# Designing a minibinder for a LuxR-type protein

The target is an HTH luxR-type domain-containing protein from Candidatus Roizmanbacteria, possibly just one domain of it. Its site lies on helices and combines a hydrophobic patch with polar and charged side chains.

Target sequence: MQVLSDKEVIIRIKNGEIDYFAHIVKRYTKRIYNYVFKKISNREDVEDIVQNSFVQLYKAVGRLDQDKQVLPYLYEIVRNEMKMFWRARKASIPLDEEIASEEKEEYPETDLIEKQLVRLPKEQRKALKLVSEGYSYKEIAKYLSRPINTVRTIIRRARLRLSKLKTHEKT

Starting 69-residue binder: MKRKYRFSKRAEKSIRKEGISSKEALALVKIMLRVRIEKSGSSVLKDLLKELNKRPNATLEEIEEILKG

Predicted structure:
């Protein structure tokens, strides 16, 4: 398998093996790019924010708890970088970037889905979260200690349930 | 000349702050270039990476010069 866990990667970086950071960048760049691009249409600005976010993650790596997931922390950095981008432009304020009135972090890319996710069985919710974080089904199977075919079934059922909820709401 | 790899001014400033060595900066730049090359297949970016690989001890100024072309 060519995939190291985020934990293994962080441990190696803490030990001075900086090239292992490439696993994090390769794993998450497309996902972070797409997330930022939904909110900022200029491709050069999106690339700036994505690059900055990984630099900030690297700077923080020594302080990271390797037992915690990297992607949620990376999203915190990305949201902060977008906030700084909009502040520097002096343009209209985006609607929900880290507004002081928000007491609990809601995952912006999943605002609608997040409310529906709590209605899923815990294992289905975890599996969908891992898919959204860029893990393969094989990685999810290892993470959940389940056969890969069981993971496929879990994800299929979770997506079907969400699809029914979205169709009912959107029409 | 065609546009070379653009490294964010903000990322550049962040790298220049205390806490990131020139060696670490070079590694980060090369990592980000490799990801871009995988997505685009750009020969210009591949040549840029080759130039960076020739200079394992490049200073931040040398890195910037190489990236500009």
């Amino acid at each position: 398998m060519q995939v190291l866990s985020d934990k293994e990667v962080i441990i190696r970086i803490k030990n001075g093996e900086i090239d292992y950071f490439a696993h994090i960048v390769k794993r998450y760049t497309k996902r972070i790019y797409n997330y930022v691009f939904k909110k900022i249409s200029n491709r050069e600005d999106v690339e700036d924010i994505v690059q900055n976010s990984f630099v900030q993650l690297y700077k923080a790596v020594g302080r990271l708890d390797q037992d915690k997931q990297v992607l949620p922390y990376l999203y915190e950095i990305v949201r902060n970088e977008m906030k700084m981008f909009w502040r520097a432009r002096k343009a209209s304020i985006p609607l929900d970037e880290e507004i002081a009135s928000e007491e609990k972090e809601e995952y912006p890319e999943t605002d609608l889905i997040e409310k529906q996710l709590v209605r899923l069985p815990k294992e289905q919710r975890k599996a969908l979260k891992l898919v959204s974080e860029g893990y393969s089904y094989k990685e999810i199977a290892k993470y959940l200690s389940r056969p890969i075919n069981t993971v496929r079934t879990i994800i299929r059922r979770a997506r079907l349930r969400l699809s029914k909820l979205k169709t009912h709401e959107k029409t | 000349m065609k546009r070379k790899y653009r490294f964010s001014k903000r990322a550049e400033k962040s790298i220049r702050k205390e806490g990131i060595s020139s060696k670490e900066a070079l590694a980060l730049v090369k990592i980000m270039l490799r990801v871009r090359i995988e997505k685009s297949g750009s020969s210009v970016l591949k040549d840029l990476l080759k130039e960076l690989n020739k200079r394992p001890n490049a200073t931040l100024e040398e890195i910037e010069e190489i990236l500009k072309g």

Nothing here is measured in a lab: structures and outcomes alike are computed. Each variant is made from, and compared with, the working design, meaning the best so far. Residues are the binder's unless marked as the target's.

## The helices and their connecting loop

Problem: Judge the Arg10→Phe, Ile31→Gly, Val35→Ser variant: does predicted binding drop?

Solution: Yes, sharply, and no reliable pose emerges. In helix 1, Arg10 pairs with target Glu81, while in helix 2, Ile31 and Val35 cover the patch around target Val25. Losing both charge and hydrophobic bulk probably hurts.

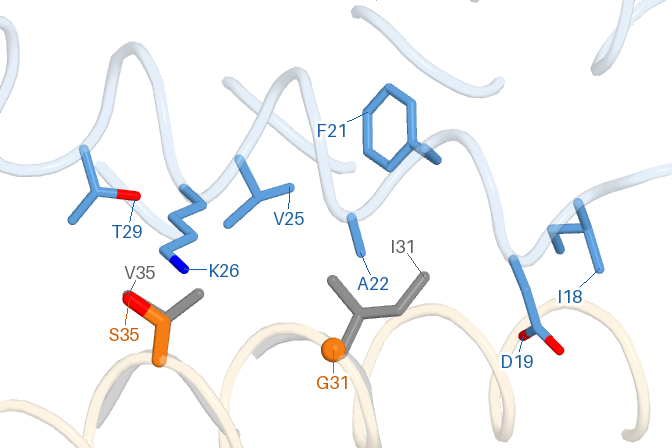
Val35→Ser and Ile31→Gly on the earlier pose near target Phe21, Ala22 and Val25, with old side chains gray, new ones orange and target residues blue. Dashes in these pictures mark polar contacts in a single prediction; the text goes by what most predictions agree on, which may be fewer bonds.

Problem: Is the Glu18→Tyr variant a stronger or weaker predicted binder?

Solution: Stronger, and it becomes the working design. Glu18, in helix 1, has no lasting contact. Tyrosine lies against target Gln56 and Lys59 and forms a backbone hydrogen bond with the latter. Their long side chains probably suit a flat ring.

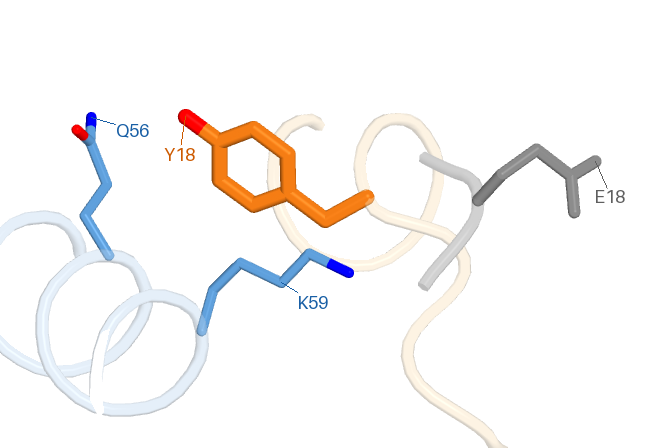
Glu18→Tyr beside target Gln56 and Lys59.

Problem: Does Ile20→Tyr weaken or strengthen modelled binding?

Solution: It weakens it. This loop position trades packing against target Tyr58 for a hydrogen bond to target Lys59. The binder shifts, and residues 5 to 7 lose contacts with target Gln51, suggesting the ring fits poorly in this setting.

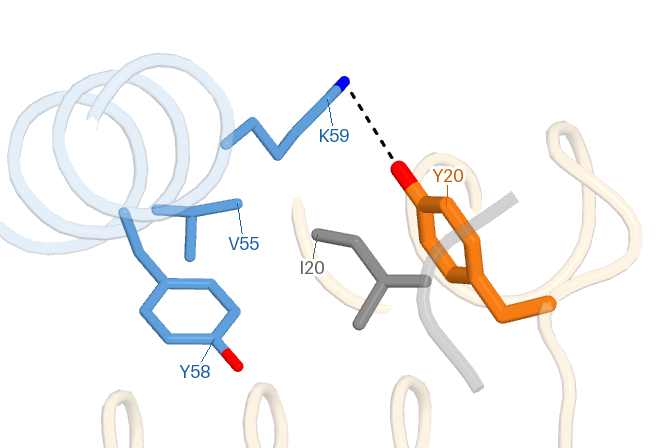
Ile20→Tyr near target Val55, Tyr58 and Lys59.

## The N-terminal loop and its neighbours

Problem: Do Arg6→Asn, Ile15→Val and Arg36→Met push predicted affinity up or down?

Solution: Far down, with no dependable pose. In the working design, Arg6's backbone bonds to target Gln51, Ile15 touches target Val55, and Arg36 forms a salt bridge with target Glu47. Methionine cannot make that bridge, though any of these mutations could be responsible.

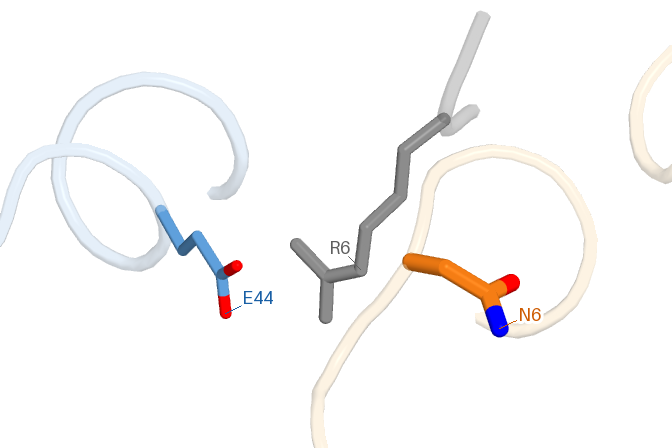
Arg6→Asn on the earlier pose, near target Glu44.

Problem: Is the binder expected to bind better with Phe7→Tyr?

Solution: No, much worse. The ring still rests on target Gln51, but Arg6 and Ser8 lose their backbone hydrogen bonds to it. The added hydroxyl may push the loop out of position.

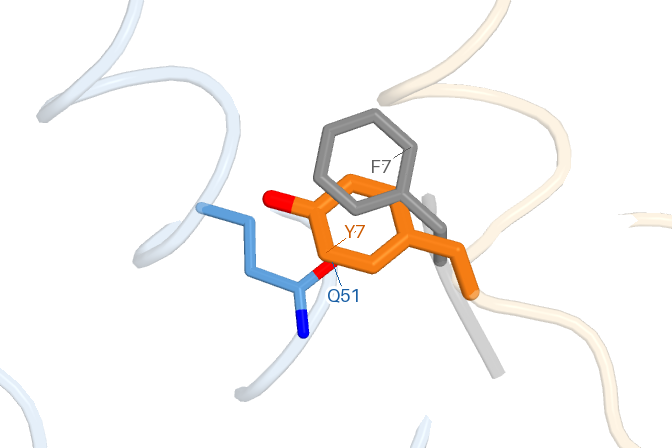
Phe7→Tyr beside target Gln51.

Problem: After Arg6→Gln, does computed binding go down?

Solution: Yes, steeply. Gln6 keeps no stable contact, and Phe7 and Ser8 lose their hold on target Gln51. Arginine may help position the loop, perhaps by attraction to the acidic target surface nearby.

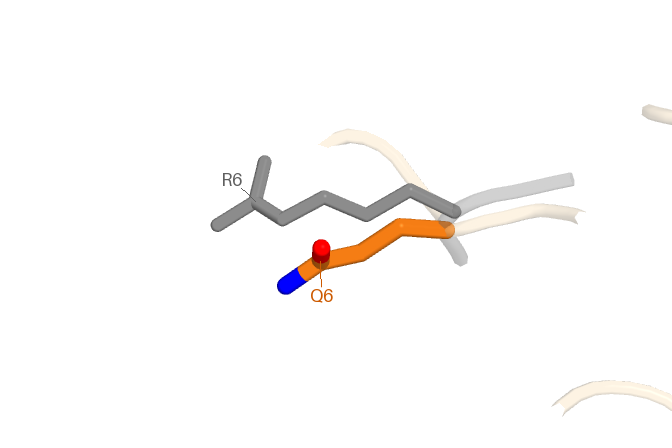
Arg6→Gln, with no target residue close enough to draw.

Problem: Judge the Arg6→Leu, Lys9→Asn, Ile20→Leu variant: does predicted binding drop?

Solution: Yes, greatly. Leu6 keeps the backbone bond to target Gln51 and Leu20 still meets target Tyr58, while Asn9 loses a faint touch on target Asp48. Tyr5, Ser8 and Ala11 also lose contacts. Removing positive charges beside acidic residues may loosen this end.

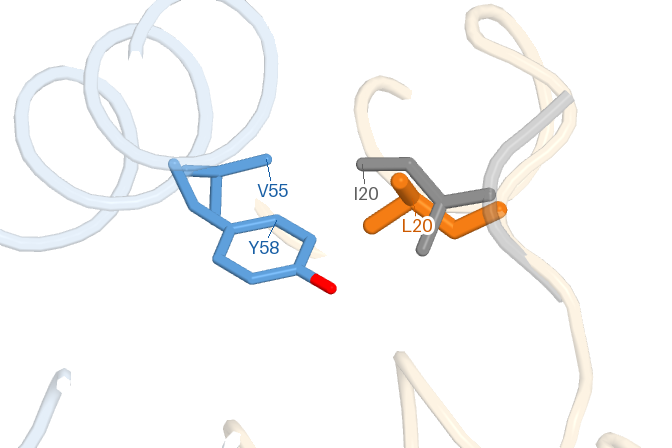
Ile20→Leu near target Val55 and Tyr58.

Problem: Is the Arg6→Asn, Arg10→Lys, Arg36→Lys variant a stronger or weaker predicted binder?

Solution: Far weaker, without a credible pose. Arg10 bridges to target Asp48 and Glu81, and Arg36 to target Glu47. Lysine keeps the charge but lacks arginine's broad hydrogen-bonding tip. Losing Arg6 could also account for the result.

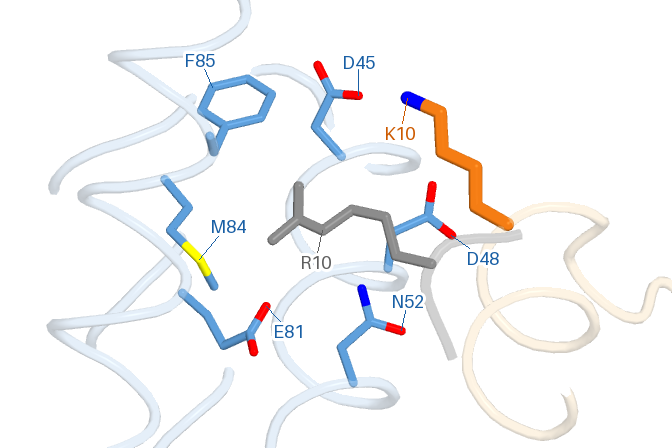
Arg10→Lys near target Asp48, Asn52 and Glu81.

## Helix 2 and the hydrophobic patch

Problem: Do Leu28→Ile, Arg36→Met and Val44→Ile weaken or strengthen modelled binding?

Solution: They weaken it severely, leaving the pose uncertain. Leu28 nestles against target Phe21 and Tyr58, where isoleucine's different branching may fit badly. Arg36's charge also goes. Val44, in helix 3, has no regular contact to lose.

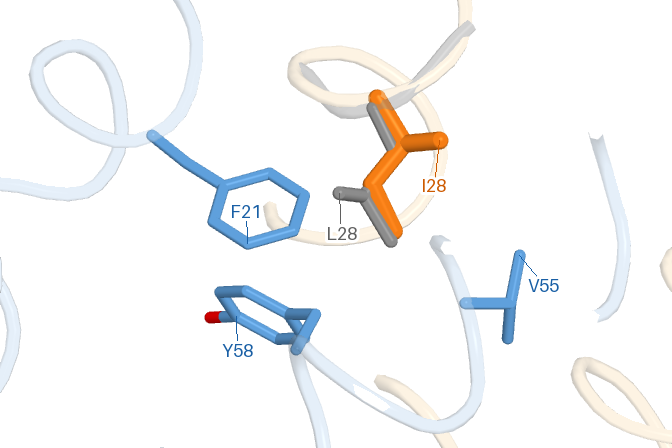
Leu28→Ile on the earlier pose, near target Phe21, Val55 and Tyr58.

Problem: Do Ala11→Asp and Leu28→Tyr push predicted affinity up or down?

Solution: Far down, and the binder docks differently. Position 11 leaves target Gln51 and Asn52 and only grazes target Ala22. Position 28 moves from target Phe21 and Tyr58 to target Ala22, Val25 and Lys26. The larger side chains may not fit the original arrangement.

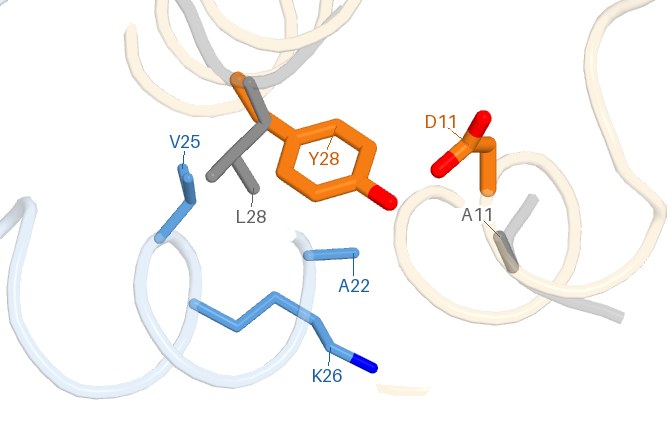
Leu28→Tyr and Ala11→Asp in the new pose, near target Ala22, Val25 and Lys26.

Problem: Is the binder expected to bind better with Ser14→Thr and Met32→Phe?

Solution: Yes, and both are carried forward. Thr14 keeps serine's hydrogen bond to target Asn52 and adds packing against target Val55. Phe32 retains methionine's contacts with target Gln51 and Phe54 and also reaches target Val25 and Val55. Fuller hydrophobic coverage is the likely reason, though neither mutation is tested alone.

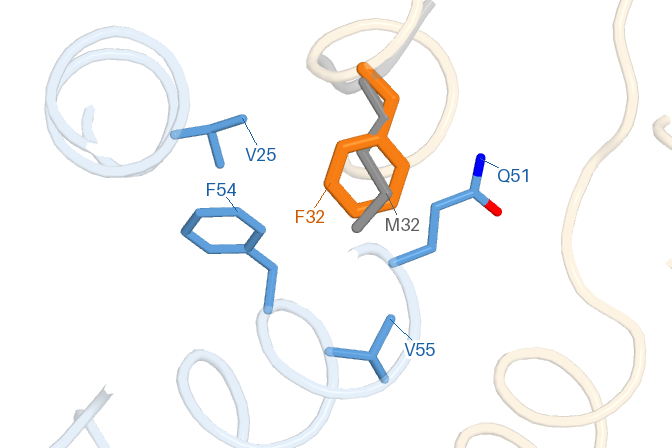
Met32→Phe among target Val25, Gln51, Phe54 and Val55.

Problem: After Phe7→Leu, Glu24→Asp and Ala27→Glu, does computed binding go down?

Solution: Yes, it falls. Asp24 and Glu27 still touch target Ile18, and Asp24 keeps the hydrogen bond to target Tyr58. Leu7, however, only brushes target Gln51, so the missing ring may be the cost.

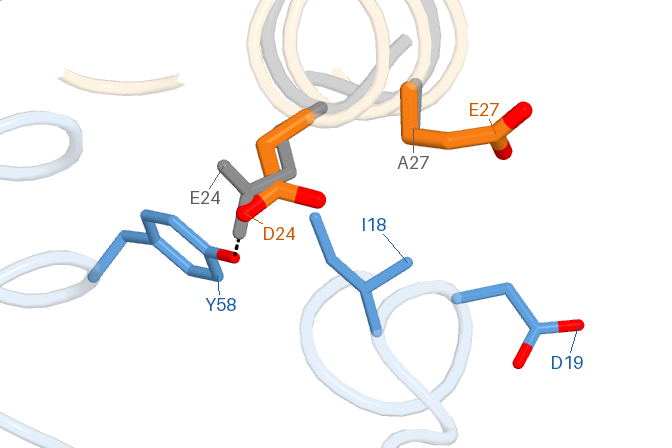
Glu24→Asp and Ala27→Glu near target Ile18, Asp19 and Tyr58.

## The centre and edges of the interface

Problem: Judge the Glu12→Lys, Ile20→Tyr, Ser40→Thr variant: does predicted binding drop?

Solution: No, it climbs, and this becomes the working design. Positions 12 and 40 make no persistent contact before or after. Where isoleucine touches target Tyr58 and Lys59, Tyr20 also covers target Val55 and hydrogen-bonds to the backbone of target Val55 and Lys59. Since this mutation fares worse alone earlier, its fit may depend on Thr14 and Phe32, or on its companion mutations.

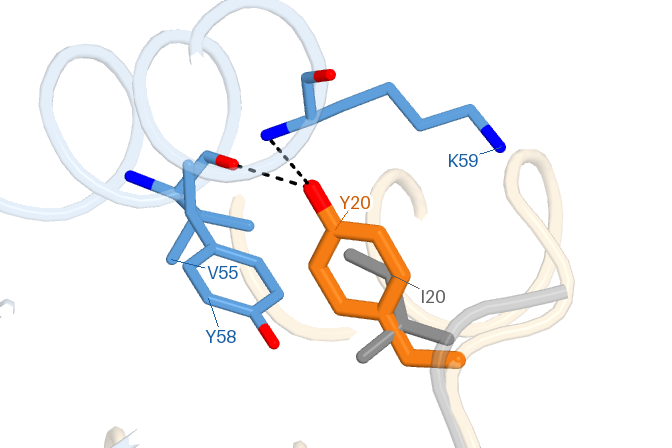
Ile20→Tyr beside target Val55, Tyr58 and Lys59.

Problem: Is the Ala11→Val, Phe32→Gln variant a stronger or weaker predicted binder?

Solution: Much weaker, and the pose moves. Val11 loses alanine's contact with target Asn52. Gln32 makes a backbone hydrogen bond with target Gln51 but abandons target Val25, Phe54 and Val55. A polar amide probably serves this greasy patch poorly.

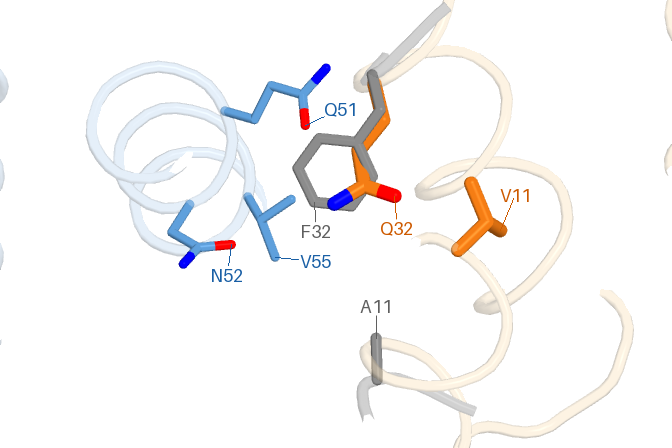
Phe32→Gln and Ala11→Val near target Gln51, Asn52 and Val55.

Problem: Do Arg10→Leu, Ala11→Arg and Glu38→Asp weaken or strengthen modelled binding?

Solution: They weaken it greatly, and no trustworthy pose remains. Leucine cannot reproduce Arg10's salt bridge with target Asp48, and arginine may be too bulky where Ala11 meets target Asn52. Glu38 has only a glancing contact with target Lys26 to lose.

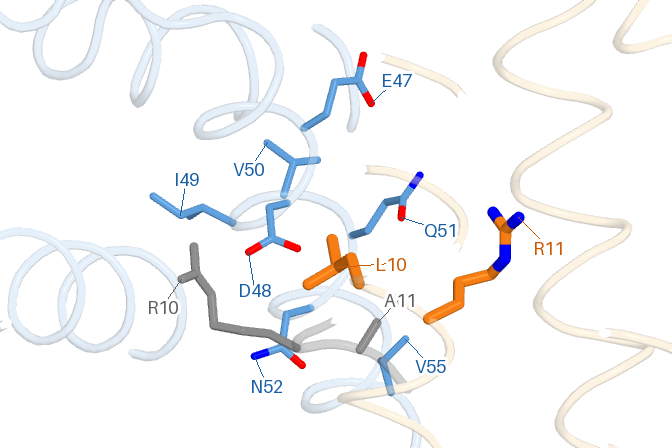
Arg10→Leu and Ala11→Arg on the earlier pose, near target Asp48, Gln51 and Asn52.

Problem: Do Glu24→Gln, Arg36→Leu and Glu38→Tyr push predicted affinity up or down?

Solution: Far down. Gln24 loses target Ile18 and the hydrogen bond to target Tyr58, and Leu36 loses the bridge to target Glu47. Tyr38 settles against target Lys26, apparently too little to compensate.

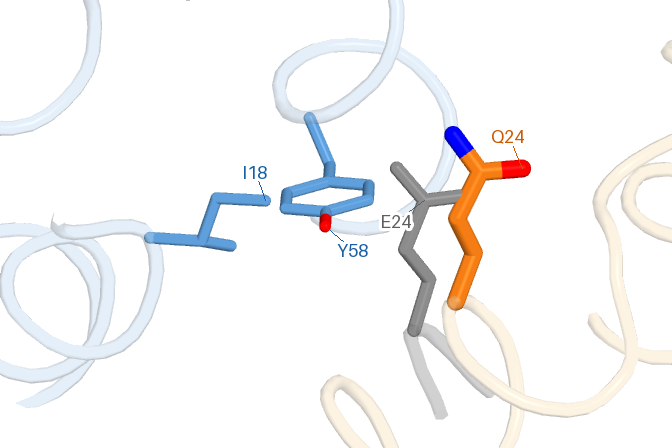
Glu24→Gln near target Ile18 and Tyr58.

Problem: Is the binder expected to bind better with Tyr5→Lys, Ala27→Asn and Arg36→Met?

Solution: No, far worse, with no convincing pose. The mutations remove the tyrosine that hydrogen-bonds to target Gln51, put a polar group by target Ile18, and neutralize the partner of target Glu47. Their effects cannot be separated.

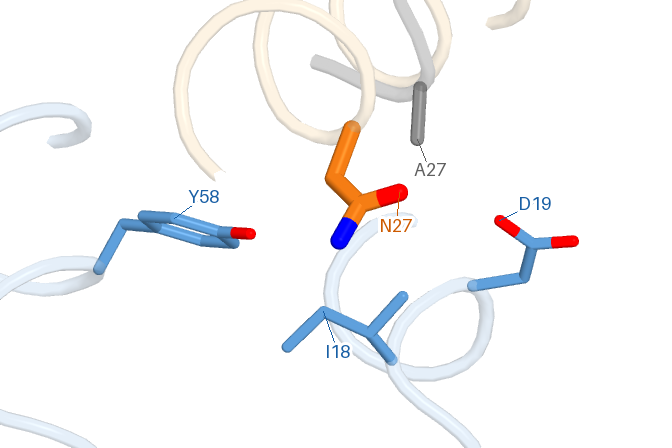
Ala27→Asn near target Ile18, Asp19 and Tyr58.

Problem: After Arg3→Phe and Tyr20→Gln, does computed binding go down?

Solution: Yes, it declines. Position 3 makes no regular contact either way. Gln20 loses all of tyrosine's contacts, the binder shifts, and Phe7 and Ser8 lose contacts with target Gln51. This suggests the ring now helps anchor the pose.

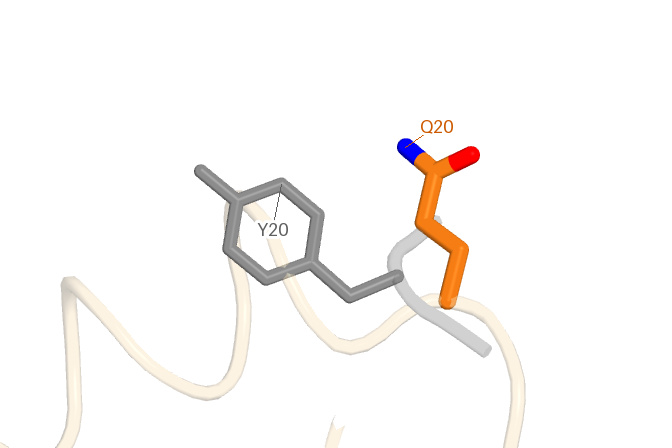
Tyr20→Gln, with no target residue close enough to draw.

## The whole interface

The overall best design carries Glu12→Lys, Ser14→Thr, Glu18→Tyr, Ile20→Tyr, Met32→Phe and Ser40→Thr. It is predicted to bind far better than the start, with a confidently modelled interface.

Final sequence: MKRKYRFSKRAKKTIRKYGYSSKEALALVKIFLRVRIEKTGSSVLKDLLKELNKRPNATLEEIEEILKG

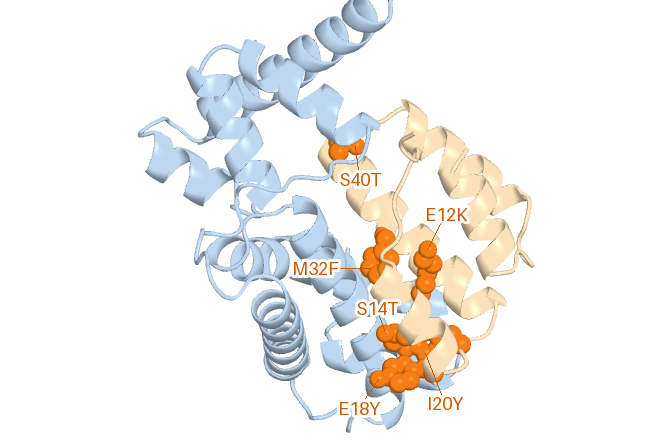
The final complex, target pale blue and binder pale orange, with side chains that differ from the start as orange spheres.

The predictions favor hydrophobic side chains at Leu28, Ile31 and Phe32, covering target Phe21, Val25, Phe54, Val55 and Tyr58. Beside them, Thr14 offers a hydroxyl to target Asn52 and Glu24 a carboxylate to target Tyr58. Tyrosine suits position 18, against target Lys59, and also position 20 in the final setting.

At the polar end, they favor keeping Tyr5, Arg6, Phe7 and Ser8 in place around target Gln51. In the final model, Arg6, Arg10 and Arg36 pair with target Glu44, Asp48 and Glu47, respectively.

The clearest changes to avoid are a hydroxyl on Phe7 and glutamine at position 6. Enlarging Ala11, reshaping Leu28, making the hydrophobic face polar, and replacing Arg10 or Arg36 also look unfavorable, though that evidence comes only from combined mutations.